# Substitutions in a nanobody designed against a clostridial protein

Our target was a DUF3168 domain-containing protein from Clostridium.

Target sequence: MQDNTEIFTILNAIASTEYQYPQSLVTASTNGQGVPADFFPVISYFDSNHNAMQYQDGKSIIEDIEYTVDVWERANPNTGELISIYSNVDKALRDNGYRRITFANLYETVTQINHYSMRYKKAFEET

Starting nanobody, numbered sequentially along the chain: QVQLQESGGGLVQPGGSLRLSCAASGTANLRYGAGWYRQAPGKERELVASINYNGYTKYAESVEGRFTISRDNVKNTLYLQMNSLKPEDTAMYYCRDYFTRSWGQGTQVTVSS

In silico complex, binder last:
């Protein structure tokens, strides 16, 4: 079973660990809860689907894994600075063989947050 | 309300070991991510090790292979096992809770012969 070590390594180079959160926590934090001025940008990722292709010769199994990747960006309320990373995330994943399936730019008008929701697939061989 | 309490620092000879602990209370929740940082006098605070919400870890190059970050989600406690300590590891070590972006007060580690 492919773990998330590769995607973690790629994304950690763009958004270090303190900016990586589960989707549910980001959603709860943005619904009017106090977050630090420098909370954004943040990334959430998880493997959302596994399509196994099995070879009965016992040598290898290929899995086509789907990843859900979300990026939230908002201008710092104290400085006005907007740090934008979503295009770097998309490029880094595509450059490493992750095939983009969907891209949505979801602007959250109440919280003034740019929410980029993306999905990727990549096939992995397990030996 | 957030409290982060580091402990386990001290004076140790080169090659020795220490285990740092960081107990979190209040709104801090280390299961969403946390890290250890250090600051030597006159230098900027730097990342030593971090662990994300999925359990993946990142280490500073200078400590990789010698230090191990871990956490106990039941006790809401973060650990740093430091082996093969060197004089250049001498610093004040800080715990950071990524959920609240809060810092502890620090614990001093001094490595000298």
């Amino acid at each position: 079973m492919q773990d998330n070590t590769e995607i973690f390594t790629i994304l950690n180079a763009i958004a270090s660990t303190e900016y990586q959160y589960p989707q549910s926590l980001v959603t709860a934090s943005t619904n009017g809860q106090g977050v630090p001025a420098d909370f954004f940008p943040v990334i959430s990722y998880f493997d959302s689907n596994h399509n196994a292709m099995q070879y009965q010769d016992g040598k290898s199994i290929i899995e086509d894994i789907e990843y859900t990747v979300d990026v939230w960006e908002r201008a710092n309320p104290n400085t006005g600075e907007l740090i934008s990373i979503y295009s770097n995330v998309d490029k880094a994943l595509r450059d490493n063989g992750y095939r983009r399936i969907t891209f949505a730019n979801l602007y959250e008008t109440v919280t003034q947050i740019n929410h980029y929701s993306m999905r990727y697939k990549k096939a992995f061989e397990e030996t | 309300q957030v409290q982060l309490q580091e402990s386990g620092g001290g004076l140790v000879q080169p090659g020795g070991s220490l285990r740092l602990s960081c107990a979190a209370s209040g709104t801090a929740n280390l299961r969403y991510g946390a890290g250890w940082y250090r600051q030597a006098p006159g230098k900027e605070r730097e990342l030593v090790a971090s662990i994300n919400y999925n359990g993946y870890t990142k280490y500073a190059e200078s400590v990789e292979g010698r230090f191990t970050i871990s956490r106990d989600n039941v006790k809401n406690t973060l650990y740093l096992q430091m082996n093969s300590l060197k004089p250049e590891d001498t610093a004040m070590y800080y715990c950071r809770d990524y959920f609240t972006r809060s810092w502890g007060q620090g614990t001093q580690v001094t490595v000298s012969s």

Every structure and every effect on binding described here was predicted by computer, and none was measured.

## 1. Arginine 101 to methionine

We began in the nanobody's CDR3, with arginine 101 to methionine. The arginine hydrogen-bonded to the target's Glu18 backbone and lay against its Tyr19 and Phe39. Predicted binding was greatly reduced. The candidate could not be placed reliably, perhaps because methionine lacks arginine's charged, hydrogen-bonding tip. The starting design remained our incumbent, the best so far.

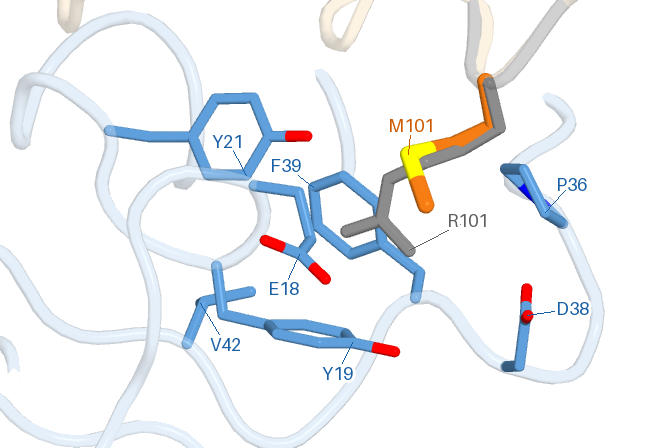
Arginine 101 (gray) to methionine (orange), overlaid on the earlier pose, with target Glu18, Tyr19, Asp38 and Phe39 in blue. The close-ups each come from a single predicted structure, whose polar contacts are dashed; some don't hold up in repeat predictions, and the text doesn't count them.

## 2. Tyrosine 56 to tryptophan

Over in CDR2 came tyrosine 56 to tryptophan. The tyrosine touched target Asn4, Thr5 and Phe8 and hydrogen-bonded to the Asn4 backbone. This candidate was expected to be a weaker binder. Its position was uncertain, so we could only suspect that the double ring was too bulky.

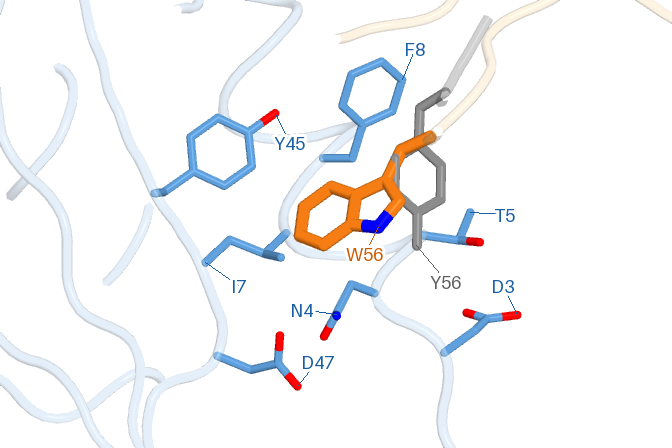
Tyrosine 56 to tryptophan, near target Asn4, Thr5 and Phe8.

## 3. Tyrosine 98 to tryptophan

What about the same exchange in CDR3, tyrosine 98 to tryptophan? This tyrosine rested on target Thr17 and Glu18, while its backbone hydrogen-bonded to target Tyr21. The result was a large predicted loss. No dependable complex emerged, suggesting that an aromatic ring alone was not enough and its shape mattered.

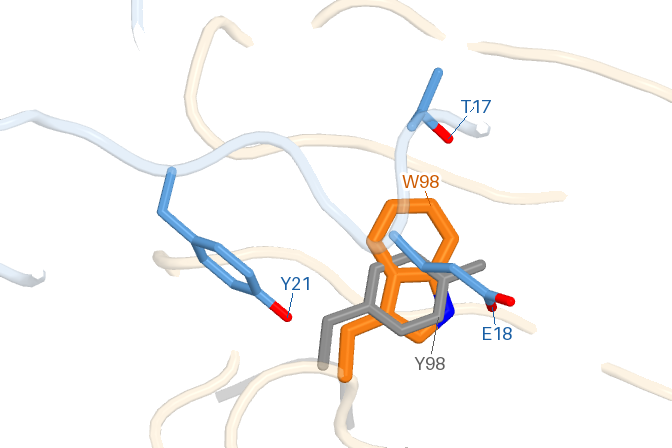
Tyrosine 98 to tryptophan, beside target Thr17, Glu18 and Tyr21.

## 4. Tyrosine 56 to histidine

Next, tyrosine 56 to histidine replaced the ring facing target Asn4, Thr5 and Phe8. Predicted binding was improved, and this candidate became the incumbent.

His56 gave up Thr5 but kept Asn4 and Phe8, touched target Tyr45, and hydrogen-bonded to Tyr45 and to the target backbone at Asp3 and Asn4. Nearby, the binder's Asn54 settled against Tyr45, while its Asn52 lost touch with target Thr17. A smaller ring with two nitrogens probably suited this partly polar site better.

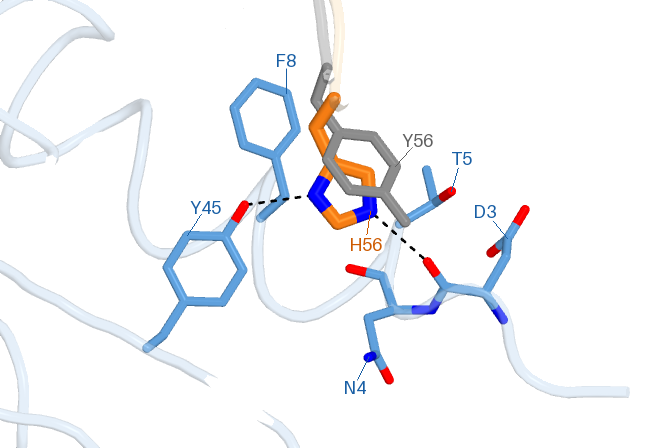
Tyrosine 56 to histidine, among target Asp3, Asn4, Phe8 and Tyr45.

## 5. Serine 50 to leucine

With His56 in place came serine 50 to leucine, in CDR2. The serine sat against target Thr17 and hydrogen-bonded to it. The substitution was predicted to be severely damaging. No clear binding mode remained; leucine could not supply that bond and may have crowded the threonine.

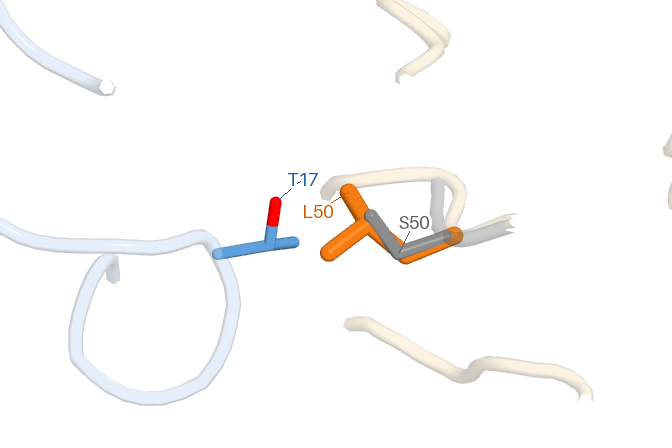
Serine 50 to leucine, overlaid on the earlier pose beside target Thr17.

## 6. Phenylalanine 99 to tryptophan

In CDR3, phenylalanine 99 to tryptophan enlarged a ring that touched target Leu25. This candidate was expected to be a stronger binder and took over as incumbent. Trp99 kept Leu25 and also reached target Tyr21, Ser29 and Phe39. Presumably its broader ring covered more of this largely hydrophobic patch, shielding it from water.

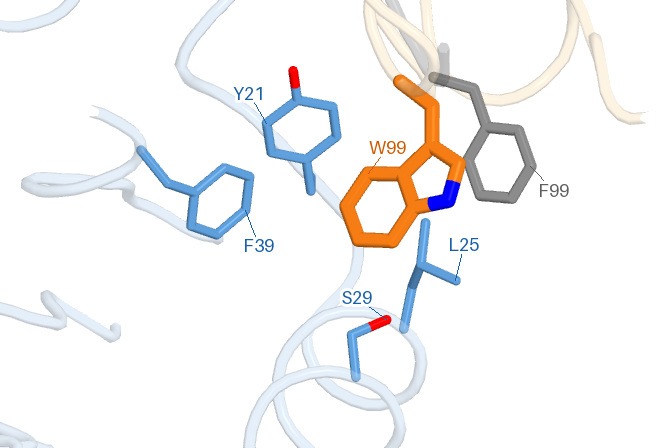
Phenylalanine 99 to tryptophan, with target Tyr21, Leu25, Ser29 and Phe39.

## 7. Tyrosine 98 to arginine

Tyrosine 98 to arginine was made with both His56 and Trp99 present. By now the tyrosine lay against target Tyr21 as well as Thr17 and Glu18. Predicted binding was sharply reduced, and the arrangement became uncertain. You might have expected a positive charge to suit Glu18, but it apparently could not make up for the ring.

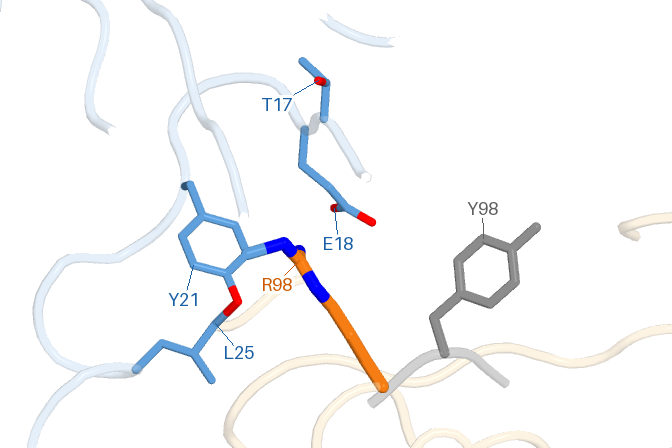
Tyrosine 98 to arginine, near target Thr17, Glu18 and Tyr21.

## 8. Tyrosine 53 to glycine

Back in CDR2, we came to tyrosine 53 to glycine. The tyrosine covered target Gln20, Tyr21 and Pro22 and hydrogen-bonded to the backbone of target Tyr45. We saw a large predicted loss, with no trustworthy placement. Removing the side chain likely emptied that contact surface and may have loosened the loop.

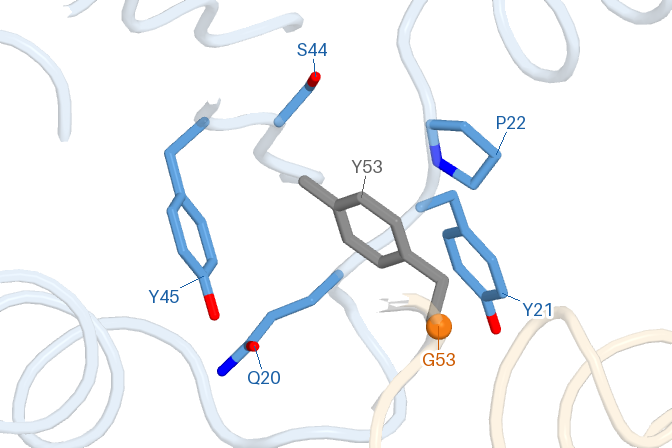
Tyrosine 53 to glycine, overlaid on the earlier pose with target Gln20, Tyr21, Pro22 and Tyr45.

## 9. Tyrosine 98 to threonine

Tyrosine 98 to threonine put a short, hydroxyl-bearing side chain where the ring had met target Thr17, Glu18 and Tyr21. This candidate was expected to be a much weaker binder. Thr98 still touched Glu18 and kept the backbone hydrogen bond to Tyr21, but no longer packed against Thr17 or Tyr21. That pointed to the ring's packing as an important contribution.

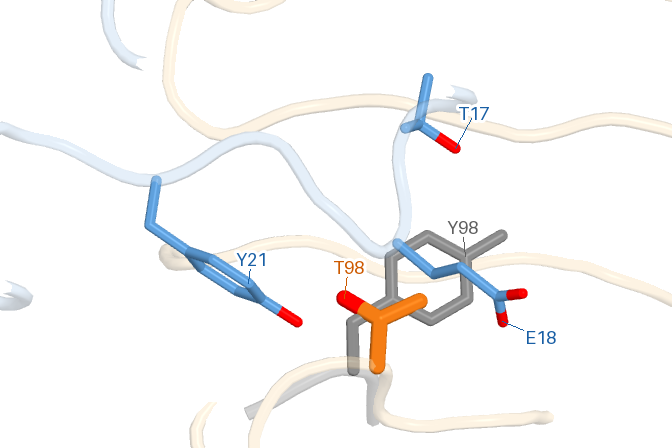
Tyrosine 98 to threonine, beside target Thr17, Glu18 and Tyr21.

## 10. Tyrosine 53 to valine

Then came tyrosine 53 to valine, a branched hydrophobic group in place of the ring lying across target Gln20, Tyr21 and Pro22. It was predicted to be highly damaging, and the interface was left undefined. Like glycine, valine probably could neither span that surface nor replace the hydrogen bond to target Tyr45.

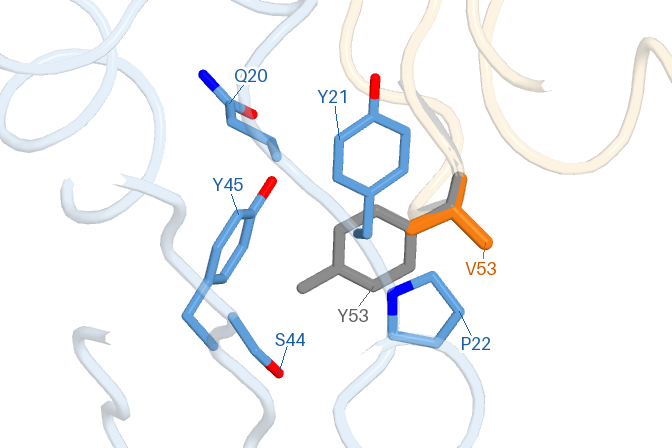
Tyrosine 53 to valine, overlaid on the earlier pose with target Gln20, Tyr21, Pro22 and Tyr45.

## 11. Tyrosine 98 to lysine

How did tyrosine 98 to lysine fare, at the contact with target Thr17, Glu18 and Tyr21? Predicted binding was greatly reduced, and no reliable geometry emerged. With larger, smaller and positively charged replacements all faring badly, the site seemed to favor tyrosine's particular size and flat shape.

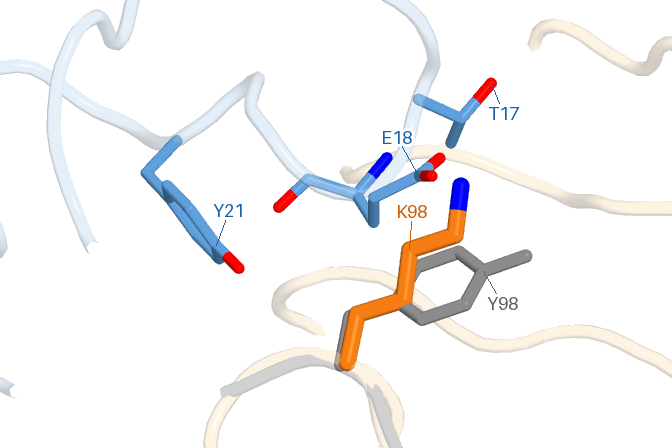
Tyrosine 98 to lysine, overlaid on the earlier pose with target Thr17, Glu18 and Tyr21.

## 12. Asparagine 54 to threonine

In CDR2, asparagine 54 to threonine altered a residue that touched target Tyr45 and hydrogen-bonded to its backbone. The outcome was a predicted loss. Thr54 still touched Tyr45, but its hydrogen bond moved off that residue's backbone. The binder's Tyr53 gained packing against Tyr45 while His56 lost it, so the branched side chain may have unsettled an arrangement shared across the loop.

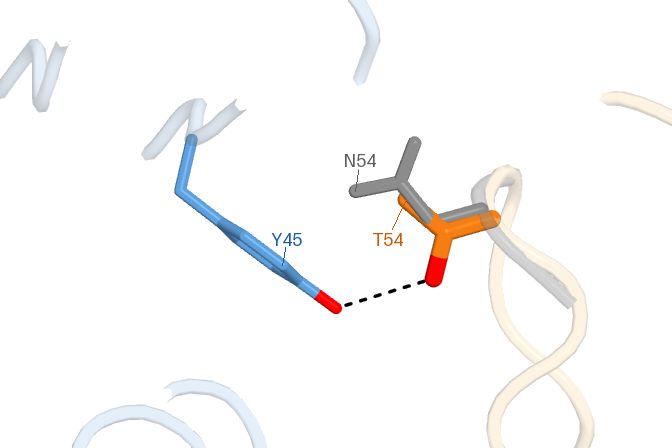
Asparagine 54 to threonine, next to target Tyr45.

## 13. Serine 50 to isoleucine

Serine 50 to isoleucine returned us to the small residue hydrogen-bonded to target Thr17. This candidate was expected to be a far weaker binder and found no convincing position. As with leucine, the missing hydroxyl, the added bulk or both could have been responsible.

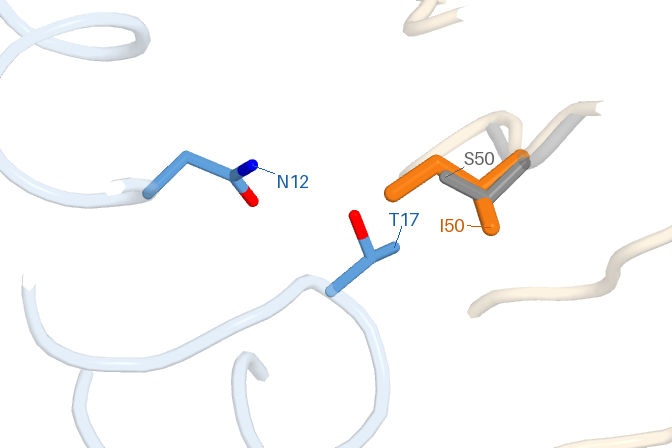
Serine 50 to isoleucine, overlaid on the earlier pose with target Asn12 and Thr17.

## 14. Arginine 101 to histidine

Next was arginine 101 to histidine. Notice that the arginine's partners had shifted: in the incumbent, it touched target Pro36 and Phe39, formed a salt bridge with target Asp38, and hydrogen-bonded to that residue's backbone. Predicted binding was reduced. His101 retained only Pro36, probably because the shorter, mostly neutral side chain could not pair with Asp38.

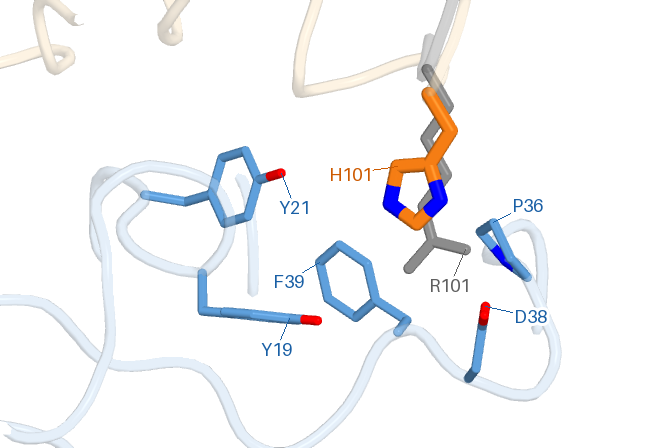
Arginine 101 to histidine, near target Pro36, Asp38 and Phe39.

## 15. Arginine 101 to leucine

Arginine 101 to leucine started from those same contacts with target Pro36, Asp38 and Phe39. It brought a large predicted loss. The complex was too uncertain to interpret, but together with methionine, leucine suggested that hydrophobic contact could not replace arginine's polar interactions.

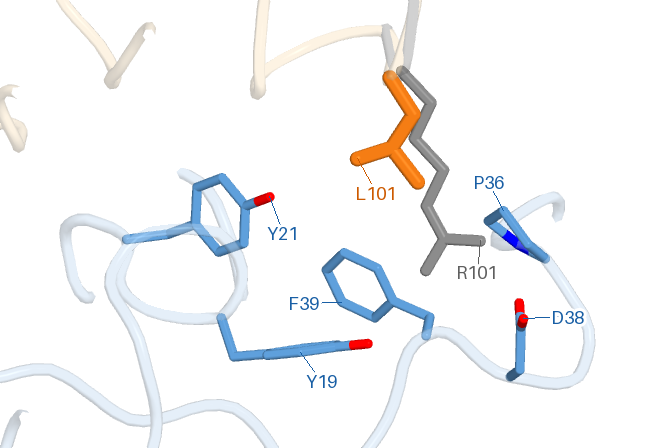
Arginine 101 to leucine, overlaid on the earlier pose with target Pro36, Asp38 and Phe39.

## 16. Lysine 58 to alanine

Lysine 58 to alanine shortened a CDR2 side chain that only grazed target Phe8 and Asn12. The substitution was predicted to be advantageous and was kept. Ala58 sat against Phe8, where a small methyl group plausibly suited the aromatic ring better than a long, charged chain.

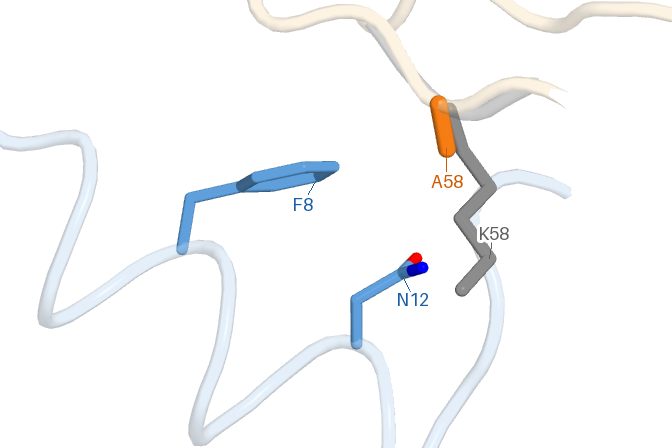
Lysine 58 to alanine, beside target Phe8 and Asn12.

## What this target wanted

The best design overall carried His56, Ala58 and Trp99. It was expected to be a much stronger binder than the starting nanobody, and its interface was predicted with confidence.

Final sequence: QVQLQESGGGLVQPGGSLRLSCAASGTANLRYGAGWYRQAPGKERELVASINYNGHTAYAESVEGRFTISRDNVKNTLYLQMNSLKPEDTAMYYCRDYWTRSWGQGTQVTVSS

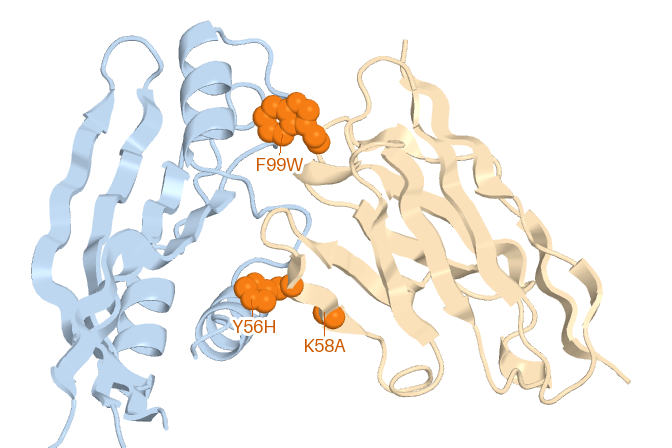
The final complex, with the target pale blue, the binder pale orange and the substituted side chains as orange spheres.

So what did the predictions favor? In CDR3, they favored tyrosine at 98 against target Thr17, Glu18 and Tyr21, a broad tryptophan at 99 over the patch around target Leu25, and arginine at 101 within reach of target Asp38.

In CDR2, they favored a small serine at 50 for target Thr17, tyrosine at 53 across target Gln20 to Pro22, and alanine at 58 beside target Phe8. The binder's Asn52, Tyr53, Asn54 and His56 all hydrogen-bonded to target Tyr45, with histidine the best of the rings compared at 56. Asn52 was never varied, nor was Tyr32 in CDR1, which touched target Pro22 and Leu25.

The predictions argued against replacing the binder's Tyr53, Tyr98 or Arg101, and against bulky hydrophobic residues at 50, threonine at 54 and tryptophan at 56. Among the substitutions tried, added bulk helped only at 99, where more target surface lay within reach.